A protein surface that sets carboxylates beside hydrocarbon poses a mixed chemical problem: a partner must cover the greasy patches while repaying every polar group it strips of water. The site considered here, on an ASCH domain-containing protein from Treponema, was of this kind, and its partner was a 67-residue minibinder. All structures and outcomes came from computational prediction, and real binding might differ.

Target sequence: MTELDEYWNKFISETGRSQDDKCAGDLNFEAKGFVGDEKVALVLGGQKTAFFASWPTFSIDMEPLPVSGELYIVVDRANNPRCVIELESVEIVPFNEVTWEMARQEGEDENLGAWKERQQDALEDEAALVGFEFTPDIKLVFQTFKVVYRG

Starting binder: MFRRKFFIFSSSALSEDFLIQMLREFIEYYKFLSSGKLSPEERELYLRRFFAVLRYIINYFRYKALR

Predicted structure:
Amino acid sequence: MTELDEYWNKFISETGRSQDDKCAGDLNFEAKGFVGDEKVALVLGGQKTAFFASWPTFSIDMEPLPVSGELYIVVDRANNPRCVIELESVEIVPFNEVTWEMARQEGEDENLGAWKERQQDALEDEAALVGFEFTPDIKLVFQTFKVVYRG
Amino acid sequence: MFRRKFFIFSSSALSEDFLIQMLREFIEYYKFLSSGKLSPEERELYLRRFFAVLRYIINYFRYKALR
């Protein structure tokens, strides 16, 4: 039984959730090495309540899209569990149609321009790894969430 | 517990730190596949994910070799 399995069981036990509730997976928002767990801190502090993923990666890897109500363990850079989130909405949005109202919920940028610059840079790297091309109308999967457990 | 490993790609996805993360995931999937404890459905899913992560690692080195 892994540390993530133990954390999940603790979550179920302490919150009284049904044993039938399933962990959809774990989320690691941190890509960089030693700087710390800044994005996890944003989640725990309530500044980060959403994130974007690329639609092409789901399609290419034949993974189902996430669904509202799914529960994920958020892990830090070292893969230690830090909280459980529940997806509230899942929406497909072209990159060039993302509004500041959407982008600000990621909690990582000061304005839409900064978000577009950061997000395009990330998508170009992902495209090279996964095997797609960035275009301004590339579909993104916009996911909003709430924290349901912090133990 | 059945769960997906949900990569969040960032502007540093072509970094050594992310390569190390991909290598760890690759090894983890290999261990699951070698365990003999997977159902047919789990085995097929983990095989697909194993080859997806392998593809990412190959593409990382192809990208670095061309730069």

The binder presented a strand, a loop and two helices to the site. Each mutant was built on, and compared with, the best design so far, called the template. Throughout, the residues replaced or making a contact are the binder's, and the partners they touch are the target's.

The first mutant combined F9R, R49Y and Y56L. Binder Phe9 had rested on target Glu126, Leu129 and Val130, Arg49 had formed a salt bridge with Glu63, and Tyr56 had hydrogen-bonded to Asp61 and touched Val130. The result was a large predicted loss, with no reliable binding arrangement. Placing charge on a partly greasy patch while removing an ion pair may have been responsible.

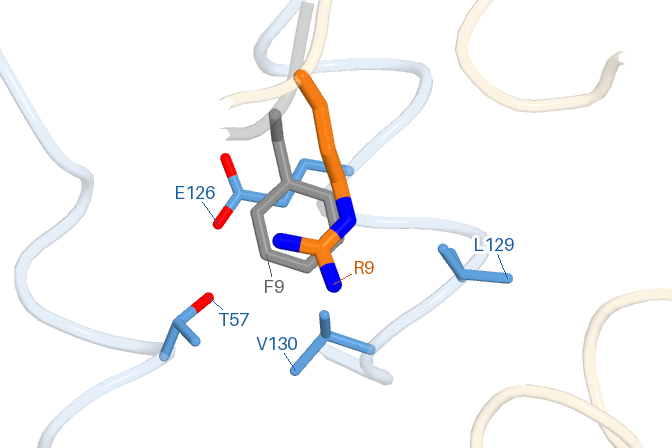
F9R near target Glu126, Leu129 and Val130, with the old side chain gray, the new one orange and target residues blue. Throughout, dashed lines are the polar contacts of just the one model drawn; the text follows the consensus of the predictions, so the two can differ.

F7T and Y56V replaced a strand phenylalanine lacking a steady partner and the same helix tyrosine beside Asp61 and Val130. This mutant came out ahead in the prediction and became the template. Thr7 lay against Asn28, Val56 met Leu129, and binder Phe6 gained a backbone hydrogen bond with Asn28. Threonine suits strands and may have improved the pairing, though neither substitution was tested alone.

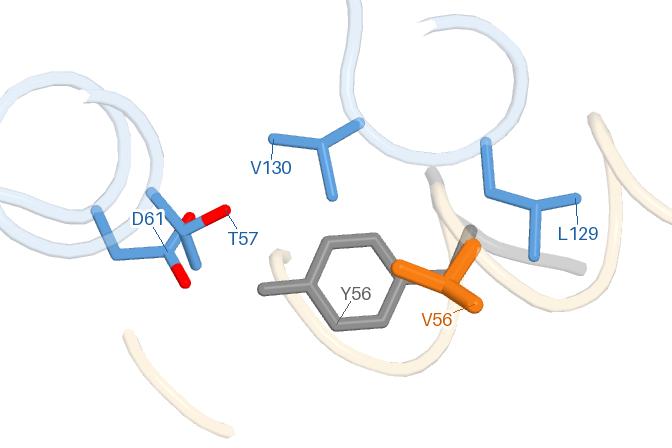
Y56V with target Asp61, Leu129 and Val130.

S11P and R49W altered a loop serine that grazed Ala122 and Asp125, and the arginine paired with Glu63. The mutant was a far poorer predicted binder and could not be placed with confidence. Proline may have constrained the loop, while tryptophan offered the carboxylate no countercharge.

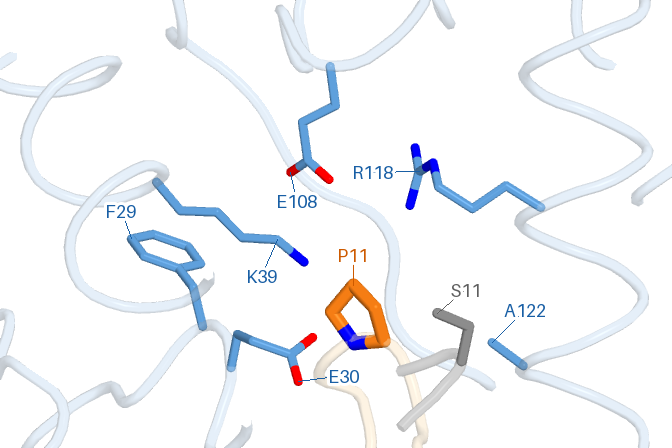
S11P, overlaid on the template's pose, with target Glu30, Arg118 and Ala122.

Next came M1L, F9Y and F18D. Met1 had no lasting contact, Phe9 covered Glu126, Leu129 and Val130, and Phe18 touched Ala31 and Leu129. A large predicted loss followed. The binder shifted, with Leu1 on Asp5, Tyr9 on Phe29 and Phe51, and Asp18 paired with Arg77. Withdrawing both rings from Leu129 plausibly cost more than these contacts returned.

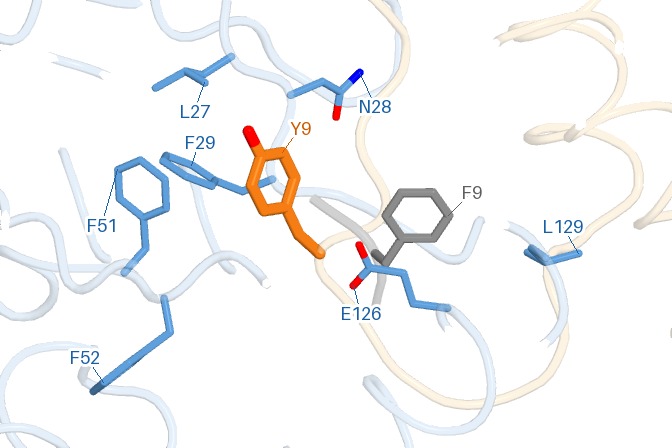
F9Y with target Phe29, Phe51 and Leu129.

R3Q and R55L removed two arginines. Arg3 had paired with Asp5 and lain along Cys23 to Gly25, while Arg55 had hydrogen-bonded to the Val130 backbone. The mutant fell far behind in the prediction, without a dependable pose. Losing positive charge at both ends of an acidic site was a likely cause.

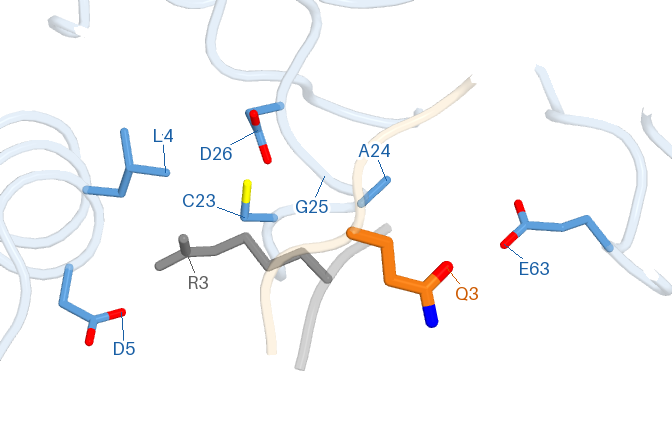
R3Q with target Asp5, Cys23, Ala24 and Gly25.

K5R, D17E and M22L were chemically conservative. Lys5 had paired with Asp26, Asp17 had touched Lys32 and the Gly33 backbone, and Met22 had no steady partner. The outcome was a predicted loss. Arg5 kept Asp26 and added Asn79, Glu17 paired with Arg77, and Leu22 remained disengaged. However, binder Phe6 left Phe51 and Ala53, suggesting that the new polar contacts came at the expense of nonpolar packing.

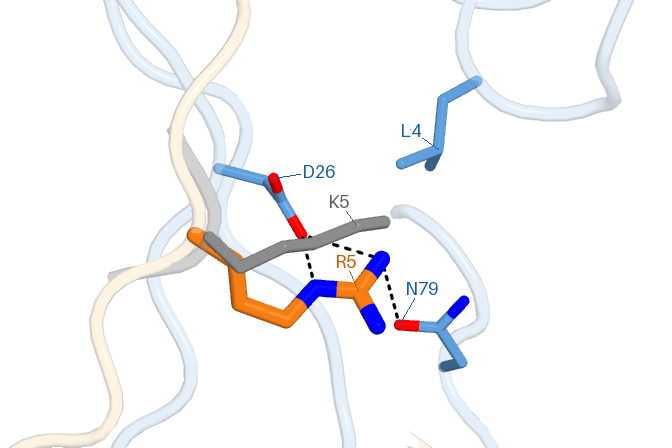
K5R with target Asp26 and Asn79.

In the mutant carrying R4L, R49E and Y60F, Arg4 had formerly bonded to the backbone of Ala24, Asp26 and Pro64, Arg49 had paired with Glu63, and Tyr60 had brushed Leu129. It was a much poorer predicted binder. The pose moved, and although Phe60 settled on Leu129, Leu4 held nothing steadily and Glu49 sat near Glu63. Repulsion and a loosened strand probably both contributed.

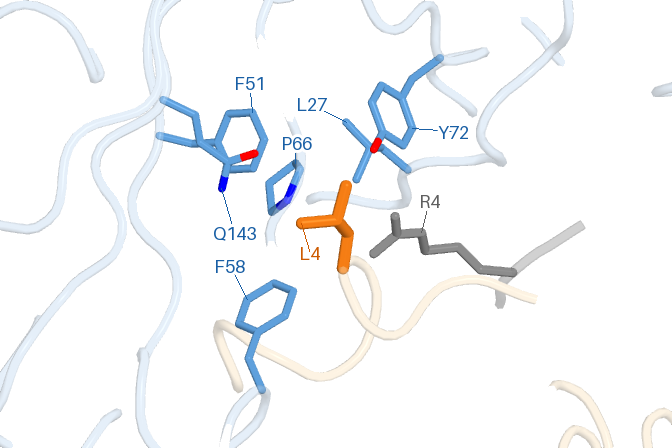
R4L, with the template overlaid on the new pose, near target Leu27, Pro66 and Tyr72.

A52M, R55L and Y63F all fell on the binder's second helix, where Ala52 skimmed Asp61, Arg55 bonded to the Val130 backbone and Tyr63 touched Ala128. The predicted loss was large, and no trustworthy pose emerged. A greasier helix face may have left the nearby polar groups unsatisfied.

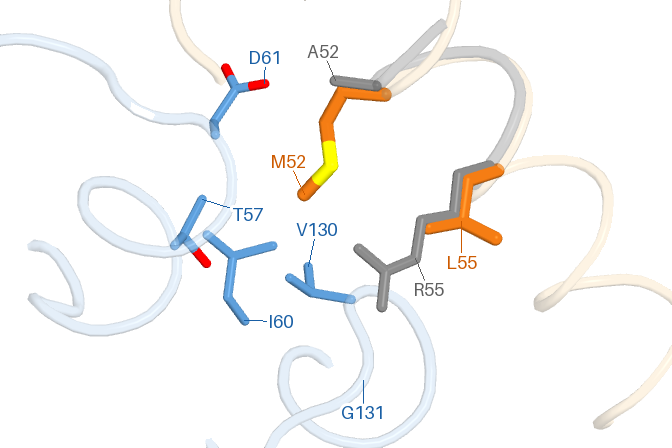
R55L and A52M with target Ile60, Asp61 and Val130.

K5Y and R48W put aromatic rings in place of the lysine paired with Asp26 and an arginine lying on Met62. This mutant came out far behind in the prediction, its position uncertain. Neither ring could supply the charge that the acidic surroundings seemed to favor.

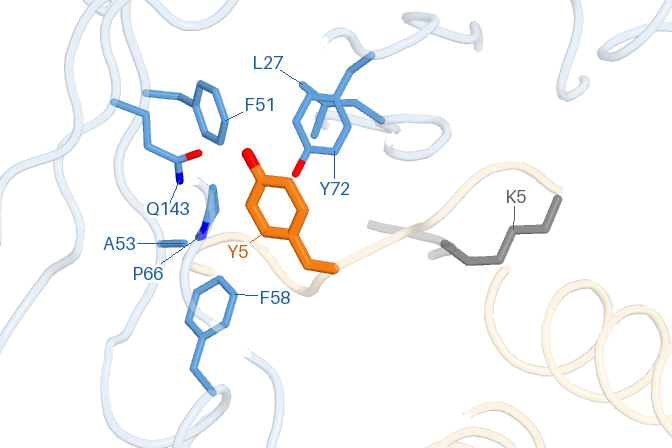
K5Y, overlaid on the template's pose, with target Leu27, Phe51 and Tyr72.

F6R was combined with R49F and R55L. Phe6 had occupied a pocket lined by Leu27, Phe51, Ala53, Phe58, Tyr72 and Gln143, and the arginines had held Glu63 and the Val130 backbone. Again the predicted loss was large, with no credible pose. The exchange apparently misplaced both chemistries, offering charge to the pocket and hydrocarbon to polar partners.

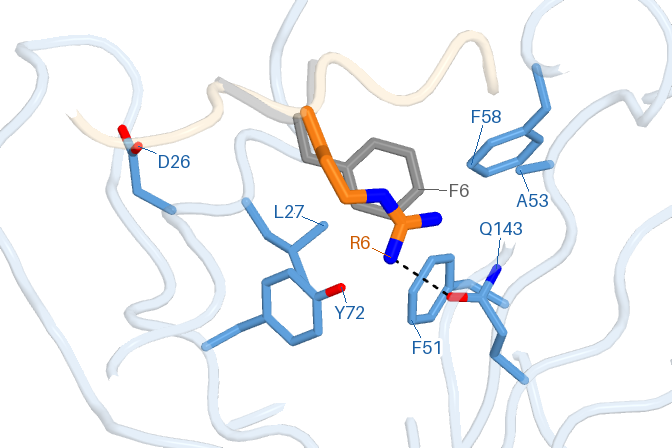
F6R with target Leu27, Phe51, Phe58 and Tyr72.

I8E and R48K changed an isoleucine nestled against Leu27, Phe29 and Phe51, and the arginine on Met62. The mutant was a far poorer predicted binder and found no settled position. Since lysine preserved the charge, the cost of burying glutamate was the likelier explanation.

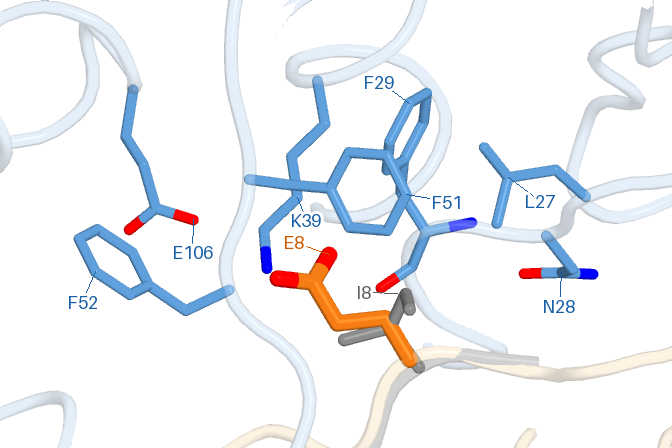
I8E with target Leu27, Phe29 and Phe51.

F6M, S10G and S12G replaced the pocket phenylalanine and two loop serines that hydrogen-bonded to Glu30, with Ser12 also touching Lys32. They brought a predicted gain, and this mutant became the template. Met6 retained the strand pairing and contact with Leu27, Phe51 and Tyr72. Gly10 only grazed Glu30 and Ala122, while Gly12 bonded to Glu30 through its backbone. A pliable nonpolar side chain and a freer loop may together have eased the fit.

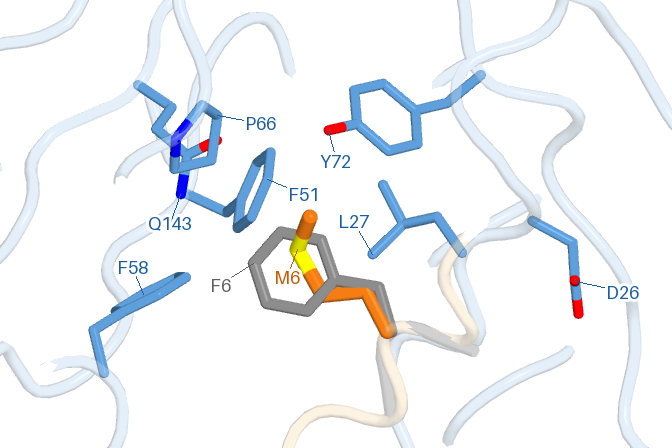
F6M with target Leu27, Phe51 and Tyr72.

F18T and Q21R lay on the binder's first helix, where Phe18 touched Ala31 and Leu129 and Gln21 hydrogen-bonded to Asn79. The mutant was a better predicted binder and was carried forward as the template. Thr18 hydrogen-bonded to Glu30 while still touching Leu129. Arg21 kept Asn79, reached Asn28 and formed a salt bridge with Glu30. Binder Ile8 also gained a backbone bond with Glu30, so satisfying this glutamate may have helped extend the strand pairing.

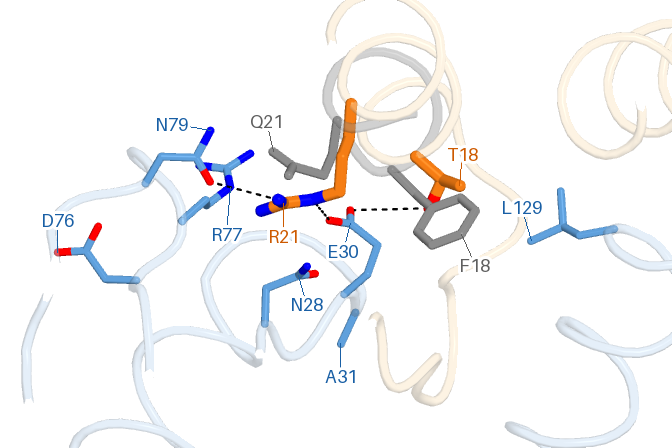
Q21R and F18T with target Asn28, Glu30, Asn79 and Leu129.

A13V, D17E and T18R followed. The Ala13 backbone had bonded to Asp125, Asp17 had paired with Arg77 despite lying near Glu30, and Thr18 had linked Glu30 and Leu129. The prediction put this mutant far behind. Val13 touched Glu30, Glu17 kept Arg77, and Arg18 paired with Glu30 but left Leu129. The added salt bridge seemingly could not replace the compact threonine's contacts and the bond to Asp125.

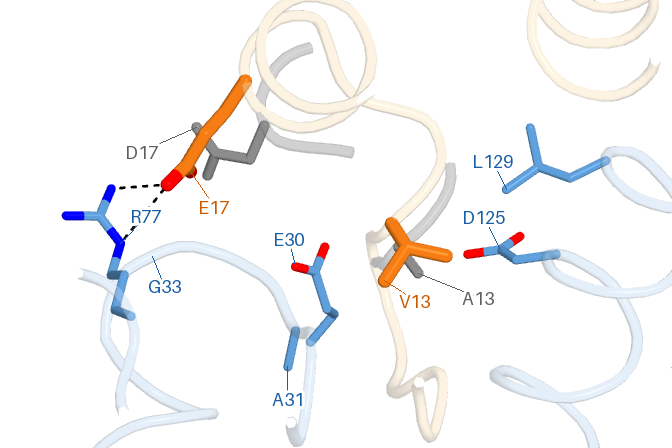
A13V and D17E with target Glu30, Arg77 and Asp125.

L14P and R49Y replaced a loop leucine resting on Asp125 and Leu129, and the arginine paired with Glu63. A large predicted loss resulted. Pro14 kept only Leu129, Tyr49 made a neutral hydrogen bond to Glu63, and binder Ser11 lost its backbone bond with Lys32. Loop distortion and the missing charge were both plausible causes.

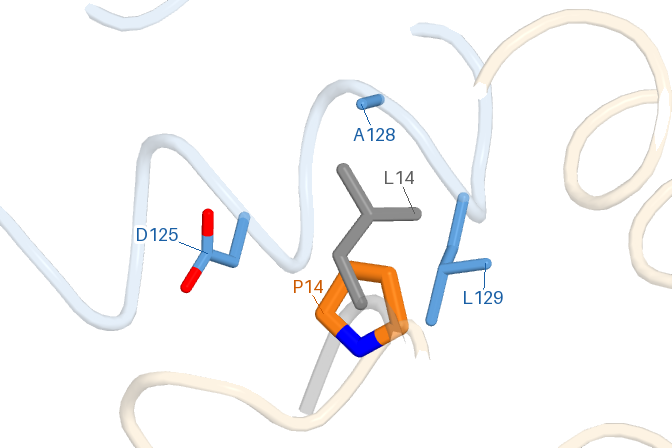
L14P with target Asp125, Ala128 and Leu129.

S11H and G12R were joined by Y60F. Ser11 had bonded to the backbone of Lys32 and Arg118, Gly12 to Asp125, and Tyr60 had rested on Leu129. The mutant was a poorer predicted binder. His11 reached Gln119, Ala122 and Leu123, Arg12 paired with Glu126, and Phe60 stayed on Leu129. Yet the binder shifted and lost backbone pairing with Asp26, as though the bulkier loop had levered the strand away.

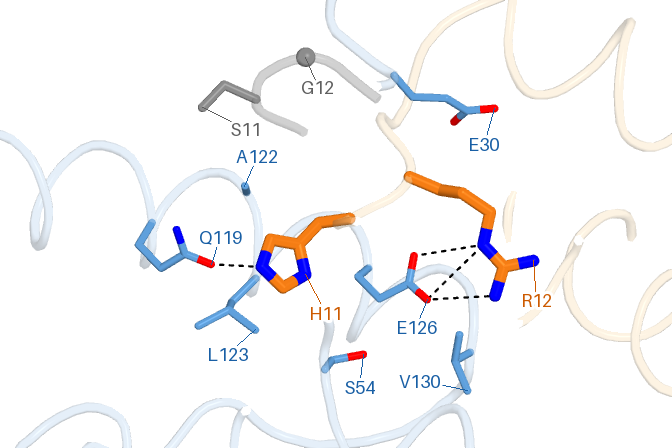
S11H and G12R, with the template overlaid on the new pose, near target Gln119, Ala122 and Glu126.

R3Q and I8R altered the arginine paired with Asp5 and the isoleucine touching Leu27, Phe29, Phe51 and Ala53. This combination came out far behind in the prediction. Gln3 merely brushed Cys23 to Gly25, and Arg8 touched Phe51 and bonded to the Phe52 backbone, while strand pairing with Asp26 disappeared. The strand had probably lost both an electrostatic and a hydrophobic anchor.

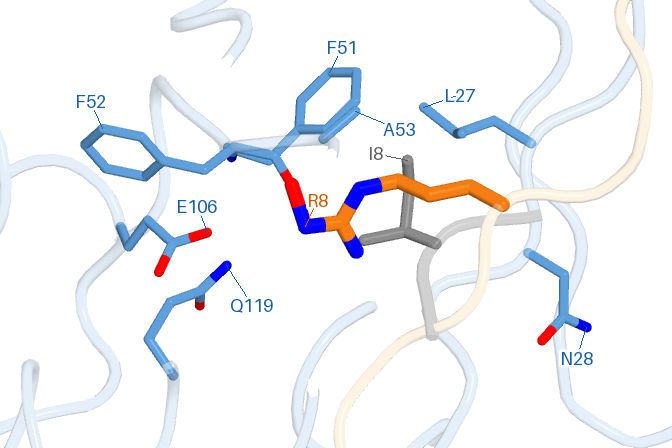
I8R with target Leu27, Phe51 and Phe52.

I8T, A13E and L45F changed that same isoleucine, the alanine bonded to Asp125, and a leucine scarcely reaching Glu63. The predicted loss was large. Glu13 added a salt bridge with Lys32, and Phe45 found no steady partner. Thr8 preserved the backbone pairing, but its side chain kept only Phi51, suggesting that threonine was too small and polar for this patch.

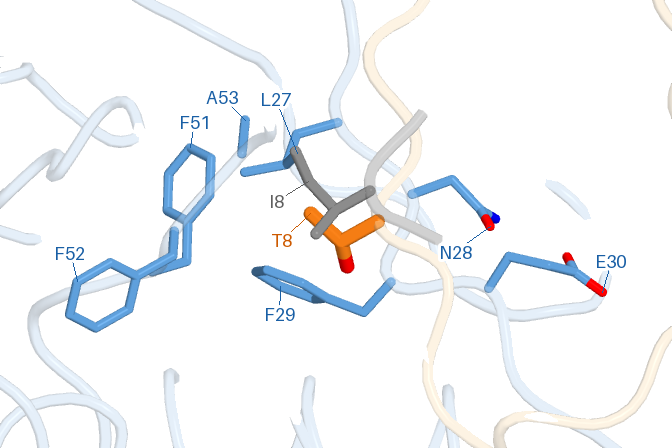
I8T with target Leu27, Phe29, Phe51 and Ala53.

R3K, K5P and D17G replaced the residues paired with Asp5, Asp26 and Arg77, respectively. The mutant was a much poorer predicted binder. None of those salt bridges survived, even with lysine at position 3, and binder Arg4 lost its backbone bond with Asp26. Proline probably disturbed the strand as well.

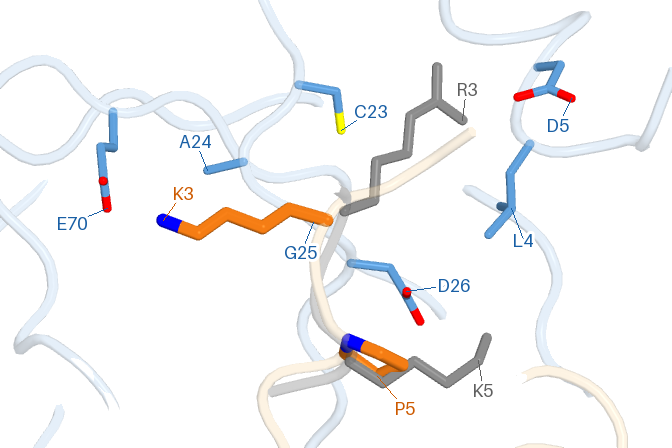
R3K and K5P with target Asp5, Gly25 and Asp26.

The best design overall was therefore the template carrying F6M, F7T, S10G, S12G, F18T, Q21R and Y56V. It was a far better predicted binder than the start, with a confidently modelled interface.

Final binder: MFRRKMTIFGSGALSEDTLIRMLREFIEYYKFLSSGKLSPEERELYLRRFFAVLRVIINYFRYKALR

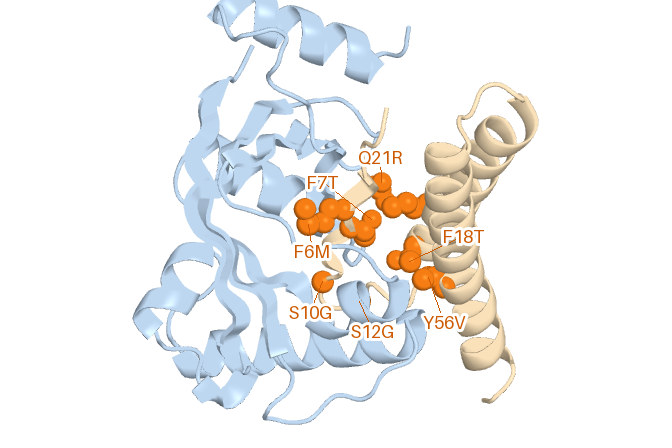
The final complex, with the target pale blue, the binder pale orange and side chains that differ from the start as orange spheres.

Because substitutions always came in groups, individual preferences remained inferences. The predictions favored a binder strand paired with the target backbone from Ala24 to Glu30, with nonpolar Met6 and Ile8 against target Leu27 and Phe51, followed by a loop of small residues. They favored positive side chains at binder positions 3, 5, 21, 49 and 55, facing target Asp5, Asp26, Glu30, Glu63 and Asp61. Binder Thr18 suited Glu30, while Phe9, Leu14 and Val56 covered target Leu129. They disfavored charge at binder positions 6, 8 and 9, threonine at 8, proline in the strand or loop, bulk at 11 and 12, and new side-chain contacts obtained at the cost of backbone pairing.